Side-chain swaps in a nanobody against a BolA family regulator

The target is a BolA family transcriptional regulator from Pseudomonadota.

Target sequence: MTTGITAEALRARLAELLAPSQLEVIDESAAHAGHAGAAPGGGTHFRVRIASPRFAGLSPVARHRLVYDSLRDFLERGLHALAIETL

Starting nanobody, numbered sequentially along the chain like the target: QVQLQESGGGLVQAGGSLRLSCAASGNTFGINYMGWYRQAPGKEREFVAGIMGSSTDYADSVKGRFTISRDNAKNTVYLQMNSLKPEDTAVYYCAARKKYRAKEYWGQGTQVTVSS

Backbone model:
């Protein structure tokens, strides 16, 4: 199943909501082709590397939650795997 | 595939204490985040406390009164609630998420009622 989700869409959402000082969104779907839950057309496995002024004073778990919540509607649309790295 | 079961809710007078438990069962390999959320009648569900590894976080409204802890061997998270106030009255939900997975698992909720 393809999700239609792109790294560009995730990047735009995070840029809008978190005003990151550093942001990289990597579509890792091809590296996971053939795994359970992987889709042939991509759009299922992403890695986010992000630093944001919004993280000031937040614990690691709070930073993780803030990023996860910013992407919630993508998660509901079928995003399968999400690796979050807060910098 | 992961089932979460909350327990420990009940009726308590203001100033009292309760301890909630949430046990994860089923395919629990890889769970890295567990958290507590609550929903009062007519309000949106709100974050209460979360734990990931040794990192913890609390909503401002419960800091200093609530403590989250976890027994990794039992895949169980606890919420110690002290100095309870009527505004803490809500259904408390447990949530869990696996490392590198987008899906979030939720329990059925347990009622906490704090009388004045």
């Amino acid at each position: 199943m393809t999700t239609g989700i792109t790294a560009e869409a995730l990047r735009a959402r995070l840029a809008e909501l978190l005003a990151p000082s550093q942001l990289e969104v990597i579509d890792e779907s091809a590296a996971h082709a053939g795994h359970a839950g992987a889709a042939p057309g991509g759009g299922t496995h992403f890695r986010v590397r992000i630093a944001s002024p919004r993280f000031a004073g937040l614990s690691p778990v709070a930073r993780h939650r803030l990023v996860y919540d910013s992407l919630r509607d993508f998660l509901e649309r079928g995003l399968h795997a999400l690796a979050i790295e807060t910098l | 595939q992961v089932q979460l079961q909350e327990s420990g809710g009940g009726l308590v007078q203001a100033g009292g204490s309760l301890r909630l438990s949430c046990a994860a069962s089923g395919n629990t390999f890889g769970i890295n985040y567990m958290g507590w959320y609550r929903q009062a009648p007519g309000k949106e569900r709100e974050f209460v406390a979360g734990i990931m590894g040794s990192s913890t976080d609390y909503a401002d409204s419960v800091k200093g009164r609530f403590t989250i802890s976890r027994d990794n061997a039992k895949n169980t998270v606890y919420l110690q609630m002290n100095s309870l106030k009527p505004e803490d009255t809500a259904v408390y939900y447990c949530a869990a998420r696996k490392k590198y997975r987008a899906k979030e698992y939720w329990g059925q909720g347990t009622q906490v009622t704090v009388s004045s």

All structures and binding effects here are computed rather than measured, so they may be mistaken.

The first candidate carries S55F in CDR2, and predicted affinity falls. The binder's Ser55 sits against the target's Pro60 and Val61 and hydrogen-bonds to the Val61 backbone. Phenylalanine is much larger and has no hydroxyl to make that bond, which may be why the variant cannot be placed reliably on the target.

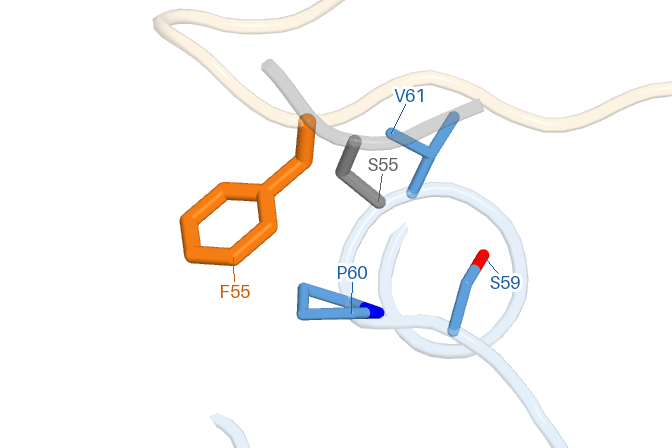
S55F beside the target's Ser59, Pro60 and Val61, with the old side chain in gray, the new one in orange and target residues in blue. Here and below, any dashes link polar atoms that lie close in one sampled model; only those that persist from model to model count as bonds in the text.

With Y100I in CDR3, predicted affinity is lower. The binder's Tyr100 pairs backbone to backbone with Leu82 in a target strand and rests against Ala83. Isoleucine could in principle keep that pairing, but the modelled complex is too uncertain to show what changes.

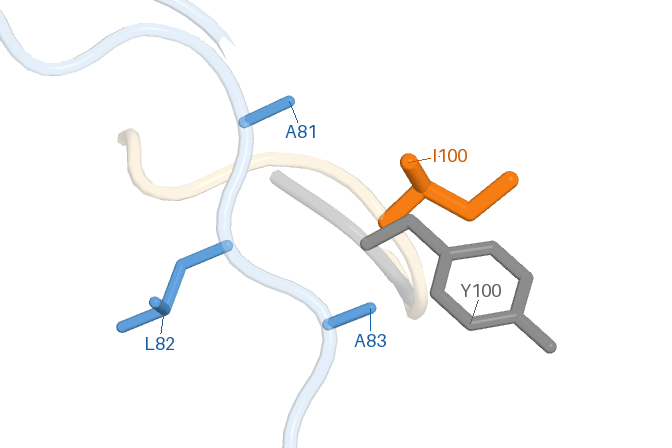
Y100I with the target's Ala81, Leu82 and Ala83.

The CDR3 swap E104R ranks far worse. The binder's Glu104 lies against the target's Tyr68 and forms a salt bridge with its Arg72. No dependable arrangement emerges for the variant, but putting a positive charge beside Arg72 plausibly turns attraction into repulsion.

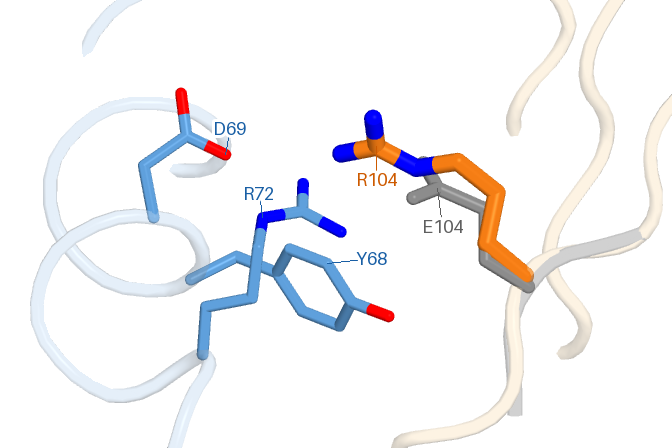
E104R laid onto the earlier design's pose, near the target's Tyr68, Asp69 and Arg72.

Predicted affinity decreases with R101S, also in CDR3. The binder's Arg101 only grazes the target's His80, Ala81 and Leu82, and with serine the binding geometry is unresolved. Such light contact does not explain the loss, though a short side chain may leave this stretch less covered.

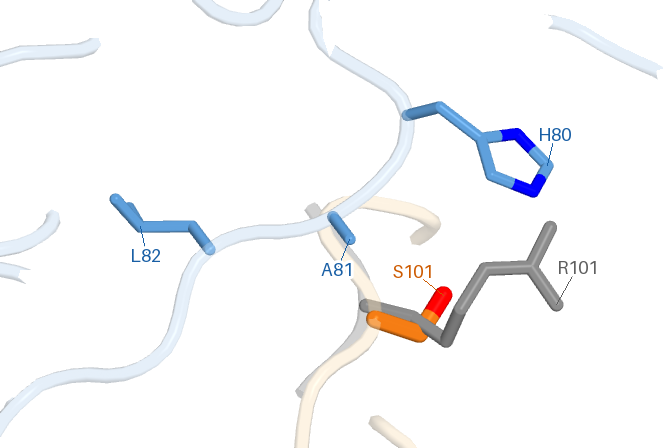
R101S with the target's His80, Ala81 and Leu82.

Next comes I51Y in CDR2, which ranks worse. The binder's Ile51 makes only marginal contact with the target's Val61, and the tyrosine variant has no trustworthy placement. This position usually points into a nanobody's own core, so a bulky ring might disturb the loop from behind.

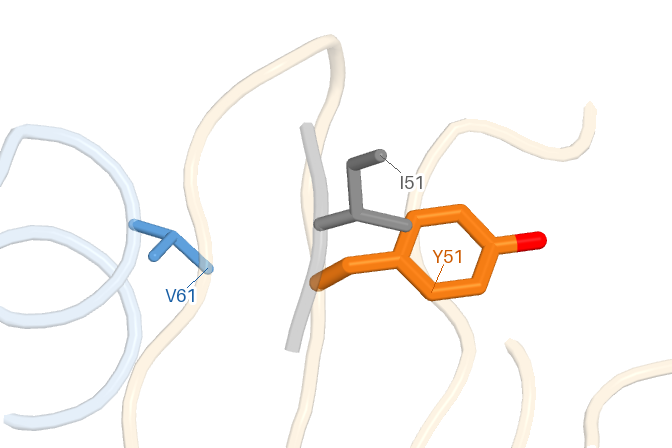
I51Y near the target's Val61.

For R97F in CDR3, predicted affinity falls sharply. The binder's Arg97 hydrogen-bonds to the target's His64 and lies along Tyr68. The variant's position on the target is uncertain, but a rigid, nonpolar ring is probably a poor substitute for arginine's flexible reach and charged tip.

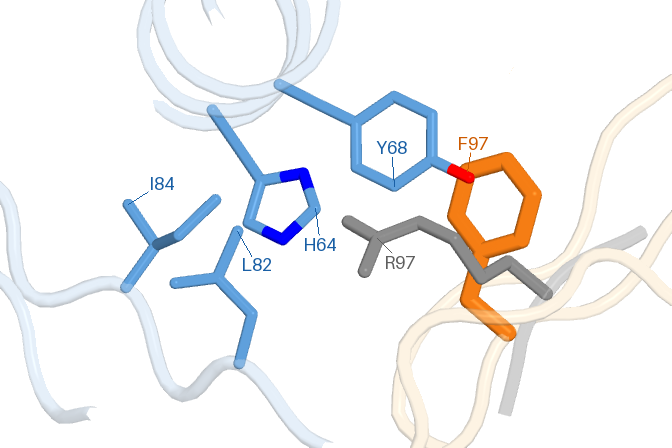
R97F among the target's His64, Tyr68, Leu82 and Ile84.

Two CDR3 swaps, R101M and E104Q, come together, and predicted affinity rises. The binder's Met101 settles against the target's His80, which arginine only brushed. Gln104 gives up the salt bridge to Arg72 and keeps just a faint contact with Tyr68, while the binder's Ala102 loses touch with the target's Leu75.

Methionine's long, uncharged side chain may suit the face of the histidine ring, and the earlier serine result suggests that removing the charge is not enough. This candidate alone cannot divide the credit between the swaps. Both are carried forward in the best design so far.

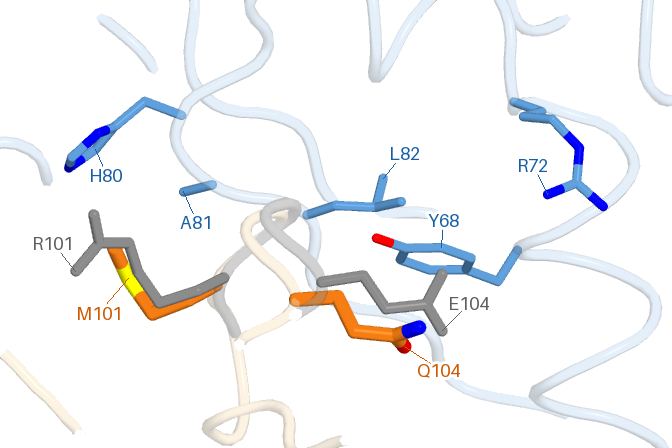
R101M and E104Q with the target's Tyr68, Arg72, His80, Ala81 and Leu82.

Adding D57F in CDR2 makes predicted affinity much lower. The binder's Asp57 touches the target's Ala62 and forms a salt bridge with Arg65. Phenylalanine offers that arginine no countercharge and needs more room, and either problem could explain why no convincing complex is found.

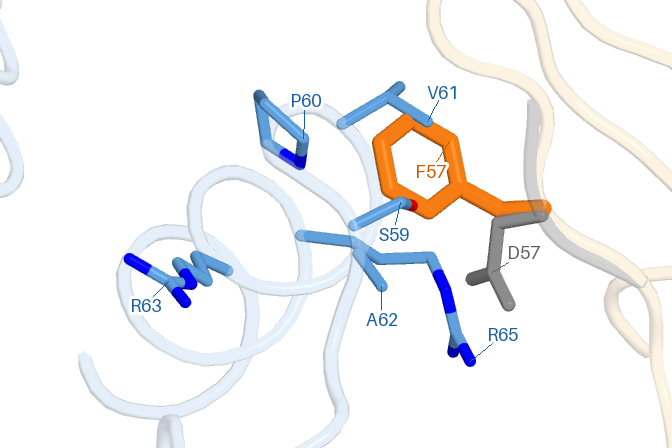
D57F laid onto the earlier design's pose, beside target residues including Val61, Ala62 and Arg65.

The pair Y33R in CDR1 and S55K in CDR2 ranks far worse. In the best design so far, the binder's Tyr33 and Ser55 both contact the target's Val61, and Ser55 also touches Pro60 and hydrogen-bonds to Ser59 and the Val61 backbone. Long, positive side chains seem ill suited to this nonpolar patch near the target's Arg65, but the variant's geometry is unclear and neither swap can be blamed alone.

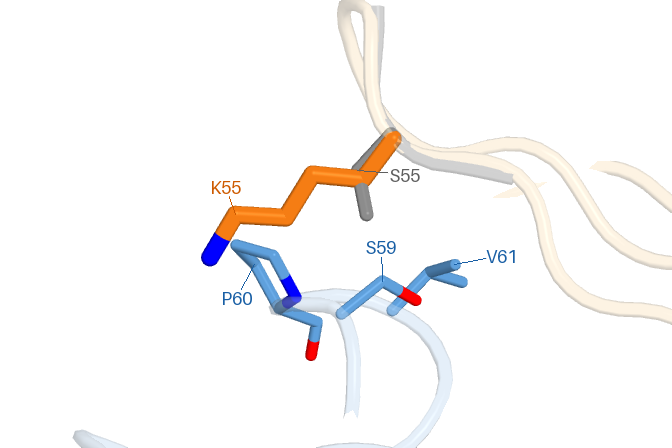
S55K laid onto the earlier design's pose, by the target's Ser59, Pro60 and Val61.

Combining S55V in CDR2 with A102D in CDR3, the next candidate sees predicted affinity decrease steeply. Valine lacks the hydroxyl of the binder's Ser55. The binder's Ala102 nestles against the target's Leu79 and His80, and its backbone hydrogen-bonds to Tyr68 and to the His80 backbone. Aspartate would bring a charge into that close setting. Without a reliable structure, either swap or both could be responsible.

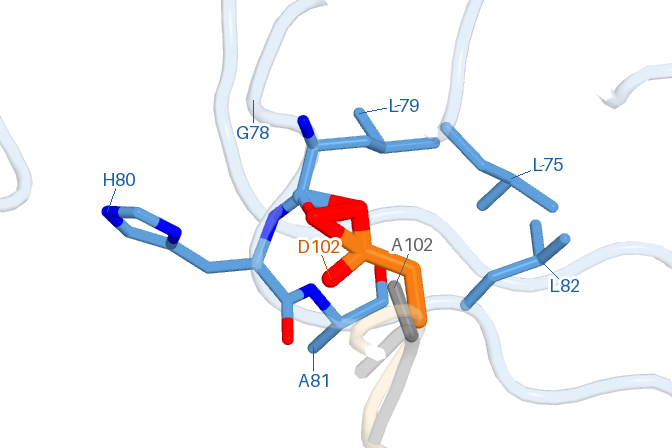
A102D among target residues including Leu75, Leu79, His80 and Leu82.

At the same two positions, S55W with A102S also ranks far worse, and the complex is again poorly defined. Tryptophan puts a very large ring where serine fits against the target's Pro60 and Val61, while the new serine at 102 adds a polar group near the target's Leu79. The phenylalanine result makes tryptophan a suspect, but the effect of A102S remains unknown.

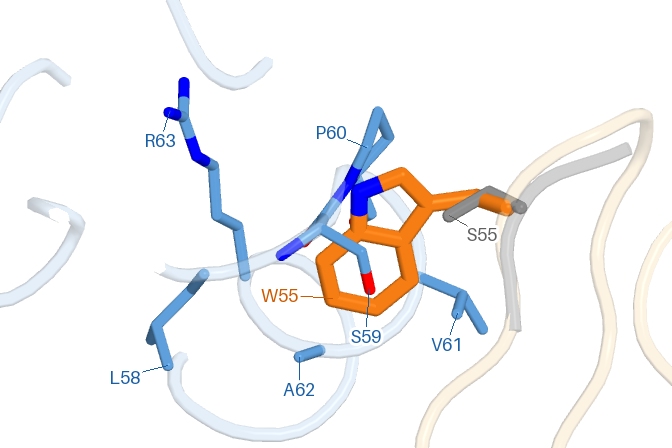
S55W laid onto the earlier design's pose, with target residues Leu58 through Arg63.

With R97W in CDR3, predicted affinity is far lower. In the best design so far, the binder's Arg97 still lies along the target's Tyr68 but no longer shows the hydrogen bond to His64. Tryptophan, like phenylalanine, yields no credible placement. Loss of that bond therefore seems an incomplete explanation, and the site may need arginine's slender shape or its charge against the tyrosine ring.

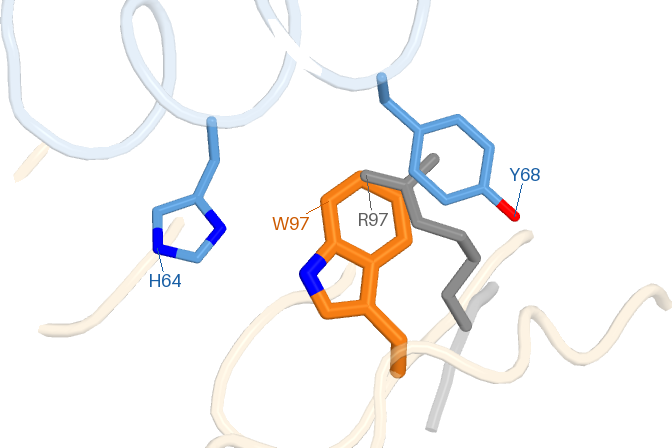
R97W with the target's His64 and Tyr68.

The CDR3 swap Y100D follows, and predicted affinity increases greatly. The binder's Asp100 keeps the same backbone pairing with the target's Leu82 and the same contact with Ala83, so the contacts do not explain the gain. The target's Arg47 is nearby, and a negative charge could be favorable there in a way that tyrosine and isoleucine are not, although no salt bridge is modelled. Asp100 joins Met101 and Gln104 in the best design so far.

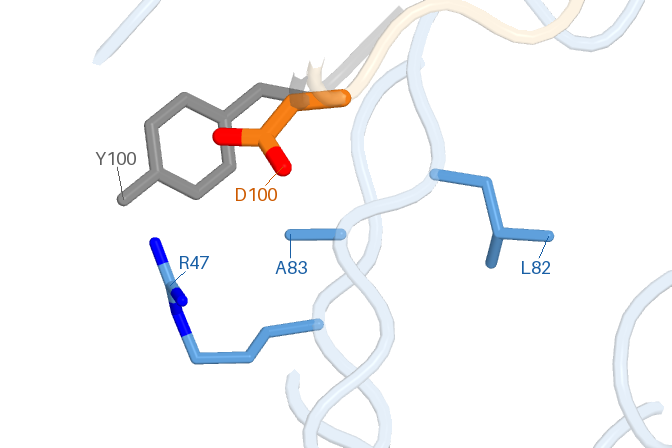
Y100D with the target's Arg47, Leu82 and Ala83.

I51M in CDR2 leaves predicted affinity about the same. Methionine, like isoleucine, only skims the target's Val61. Together with the tyrosine result, this suggests that the position accepts a nonpolar chain of similar size more readily than a ring. The binder keeps Ile51.

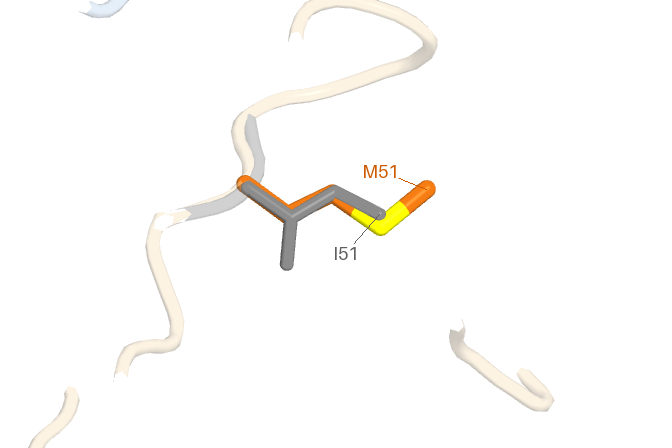
I51M, with no target residue close enough to be drawn.

Under S55R in CDR2, predicted affinity falls a long way. The binder's Arg55 still reaches the target's Pro60, but loses both the contact with Val61 and the hydrogen bond to its backbone. The neighboring binder residue Thr56 also loses its backbone hydrogen bond to the target's Ser59. An oversized side chain appears to loosen the loop beyond its own position.

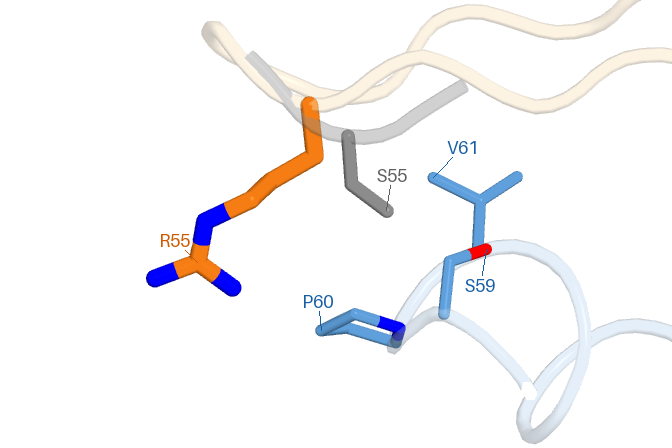
S55R beside the target's Ser59, Pro60 and Val61.

The candidate with G50A, at the start of CDR2, ranks better. The binder's Gly50 has only slight contact with the target's Val61, and alanine lightly touches both Val61 and Arg65. The binder's Tyr33 now also rests against Arg65. The added methyl group may fill a small gap or help position that tyrosine, and Ala50 becomes part of the best design so far.

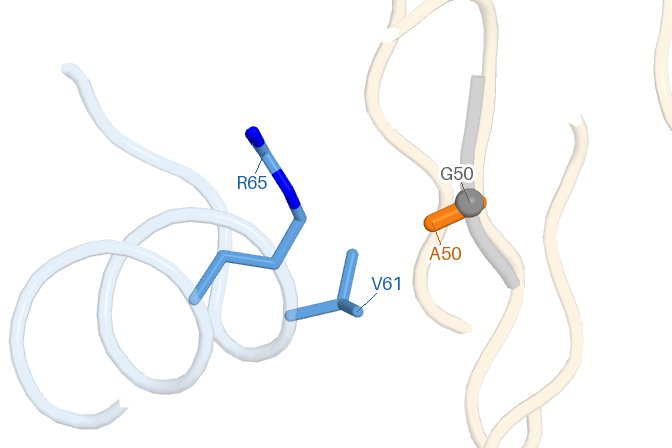
G50A with the target's Val61 and Arg65.

Predicted affinity is lower with S55Y in CDR2. The binder's Tyr55 keeps contact with the target's Pro60 and Val61, but the hydrogen bond to the Val61 backbone disappears. Tyrosine has a hydroxyl too, yet presumably holds it too far out. Every replacement tried here is larger than serine and lacks its short polar reach.

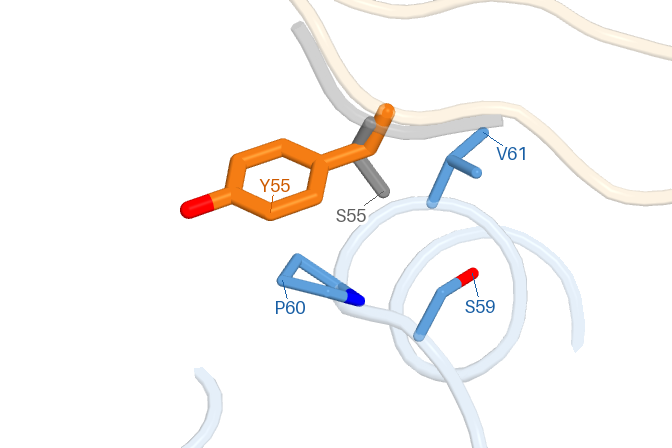
S55Y beside the target's Ser59, Pro60 and Val61.

The CDR3 reversal Q104E leaves predicted affinity essentially unchanged. The binder's Gln104 just brushes the target's Tyr68, whereas glutamate restores the salt bridge with Arg72. That bridge evidently adds little, perhaps because water competes for both charges. This points to R101M as the likelier source of the earlier paired gain, though the surrounding design has since changed. Gln104 stays.

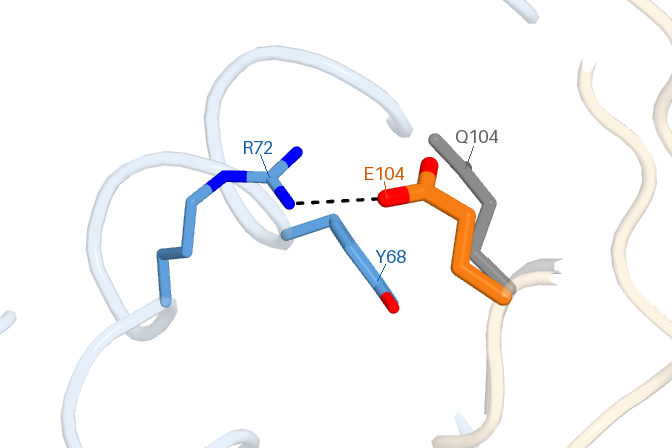
Q104E with the target's Tyr68 and Arg72.

The best design overall carries G50A, Y100D, R101M and E104Q. Its predicted affinity is far higher than that of the starting nanobody, and its interface is modelled with confidence.

Final sequence: QVQLQESGGGLVQAGGSLRLSCAASGNTFGINYMGWYRQAPGKEREFVAAIMGSSTDYADSVKGRFTISRDNAKNTVYLQMNSLKPEDTAVYYCAARKKDMAKQYWGQGTQVTVSS

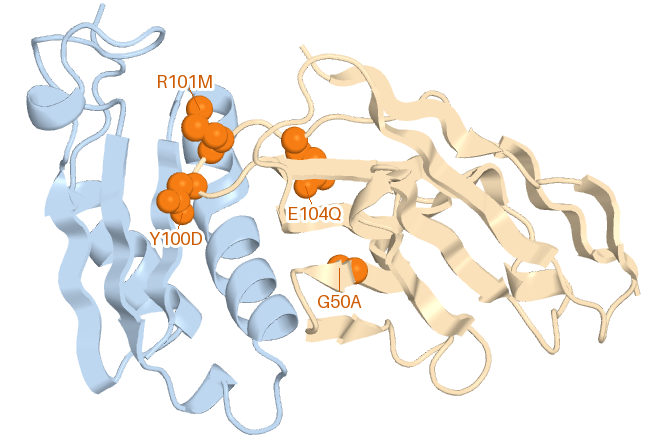
The whole final complex, with the target in pale blue, the binder in pale orange and the side chains that differ from the start as orange spheres.

Around the target's Ser59 to Arg65, the predictions favor a close fit. The binder's Ser55 supplies a small hydrogen-bonding side chain at the Val61 backbone, Thr56 bonds to Ser59 through its own backbone, and Asp57 supplies a negative charge for Arg65. The binder's Tyr33, Phe47 and Met52 provide aromatic and nonpolar contact across Val61, His64 and Arg65. Alanine is preferred to glycine at binder position 50, and isoleucine or methionine serves at 51.

Along the target's Tyr68 and Leu79 to Ala83, the predictions favor arginine at binder position 97, aspartate at 100 and probably methionine at 101, with the backbones of 100 and 102 paired to the target's Leu82 and His80. Alanine fits at 102, although its replacements were never tested alone. Position 104 takes glutamine or glutamate about equally well.

The predictions argue against large side chains at binder position 55, aromatic rings at 51, 57 and 97, isoleucine at 100, serine at 101, and a positive charge at 104 facing the target's Arg72.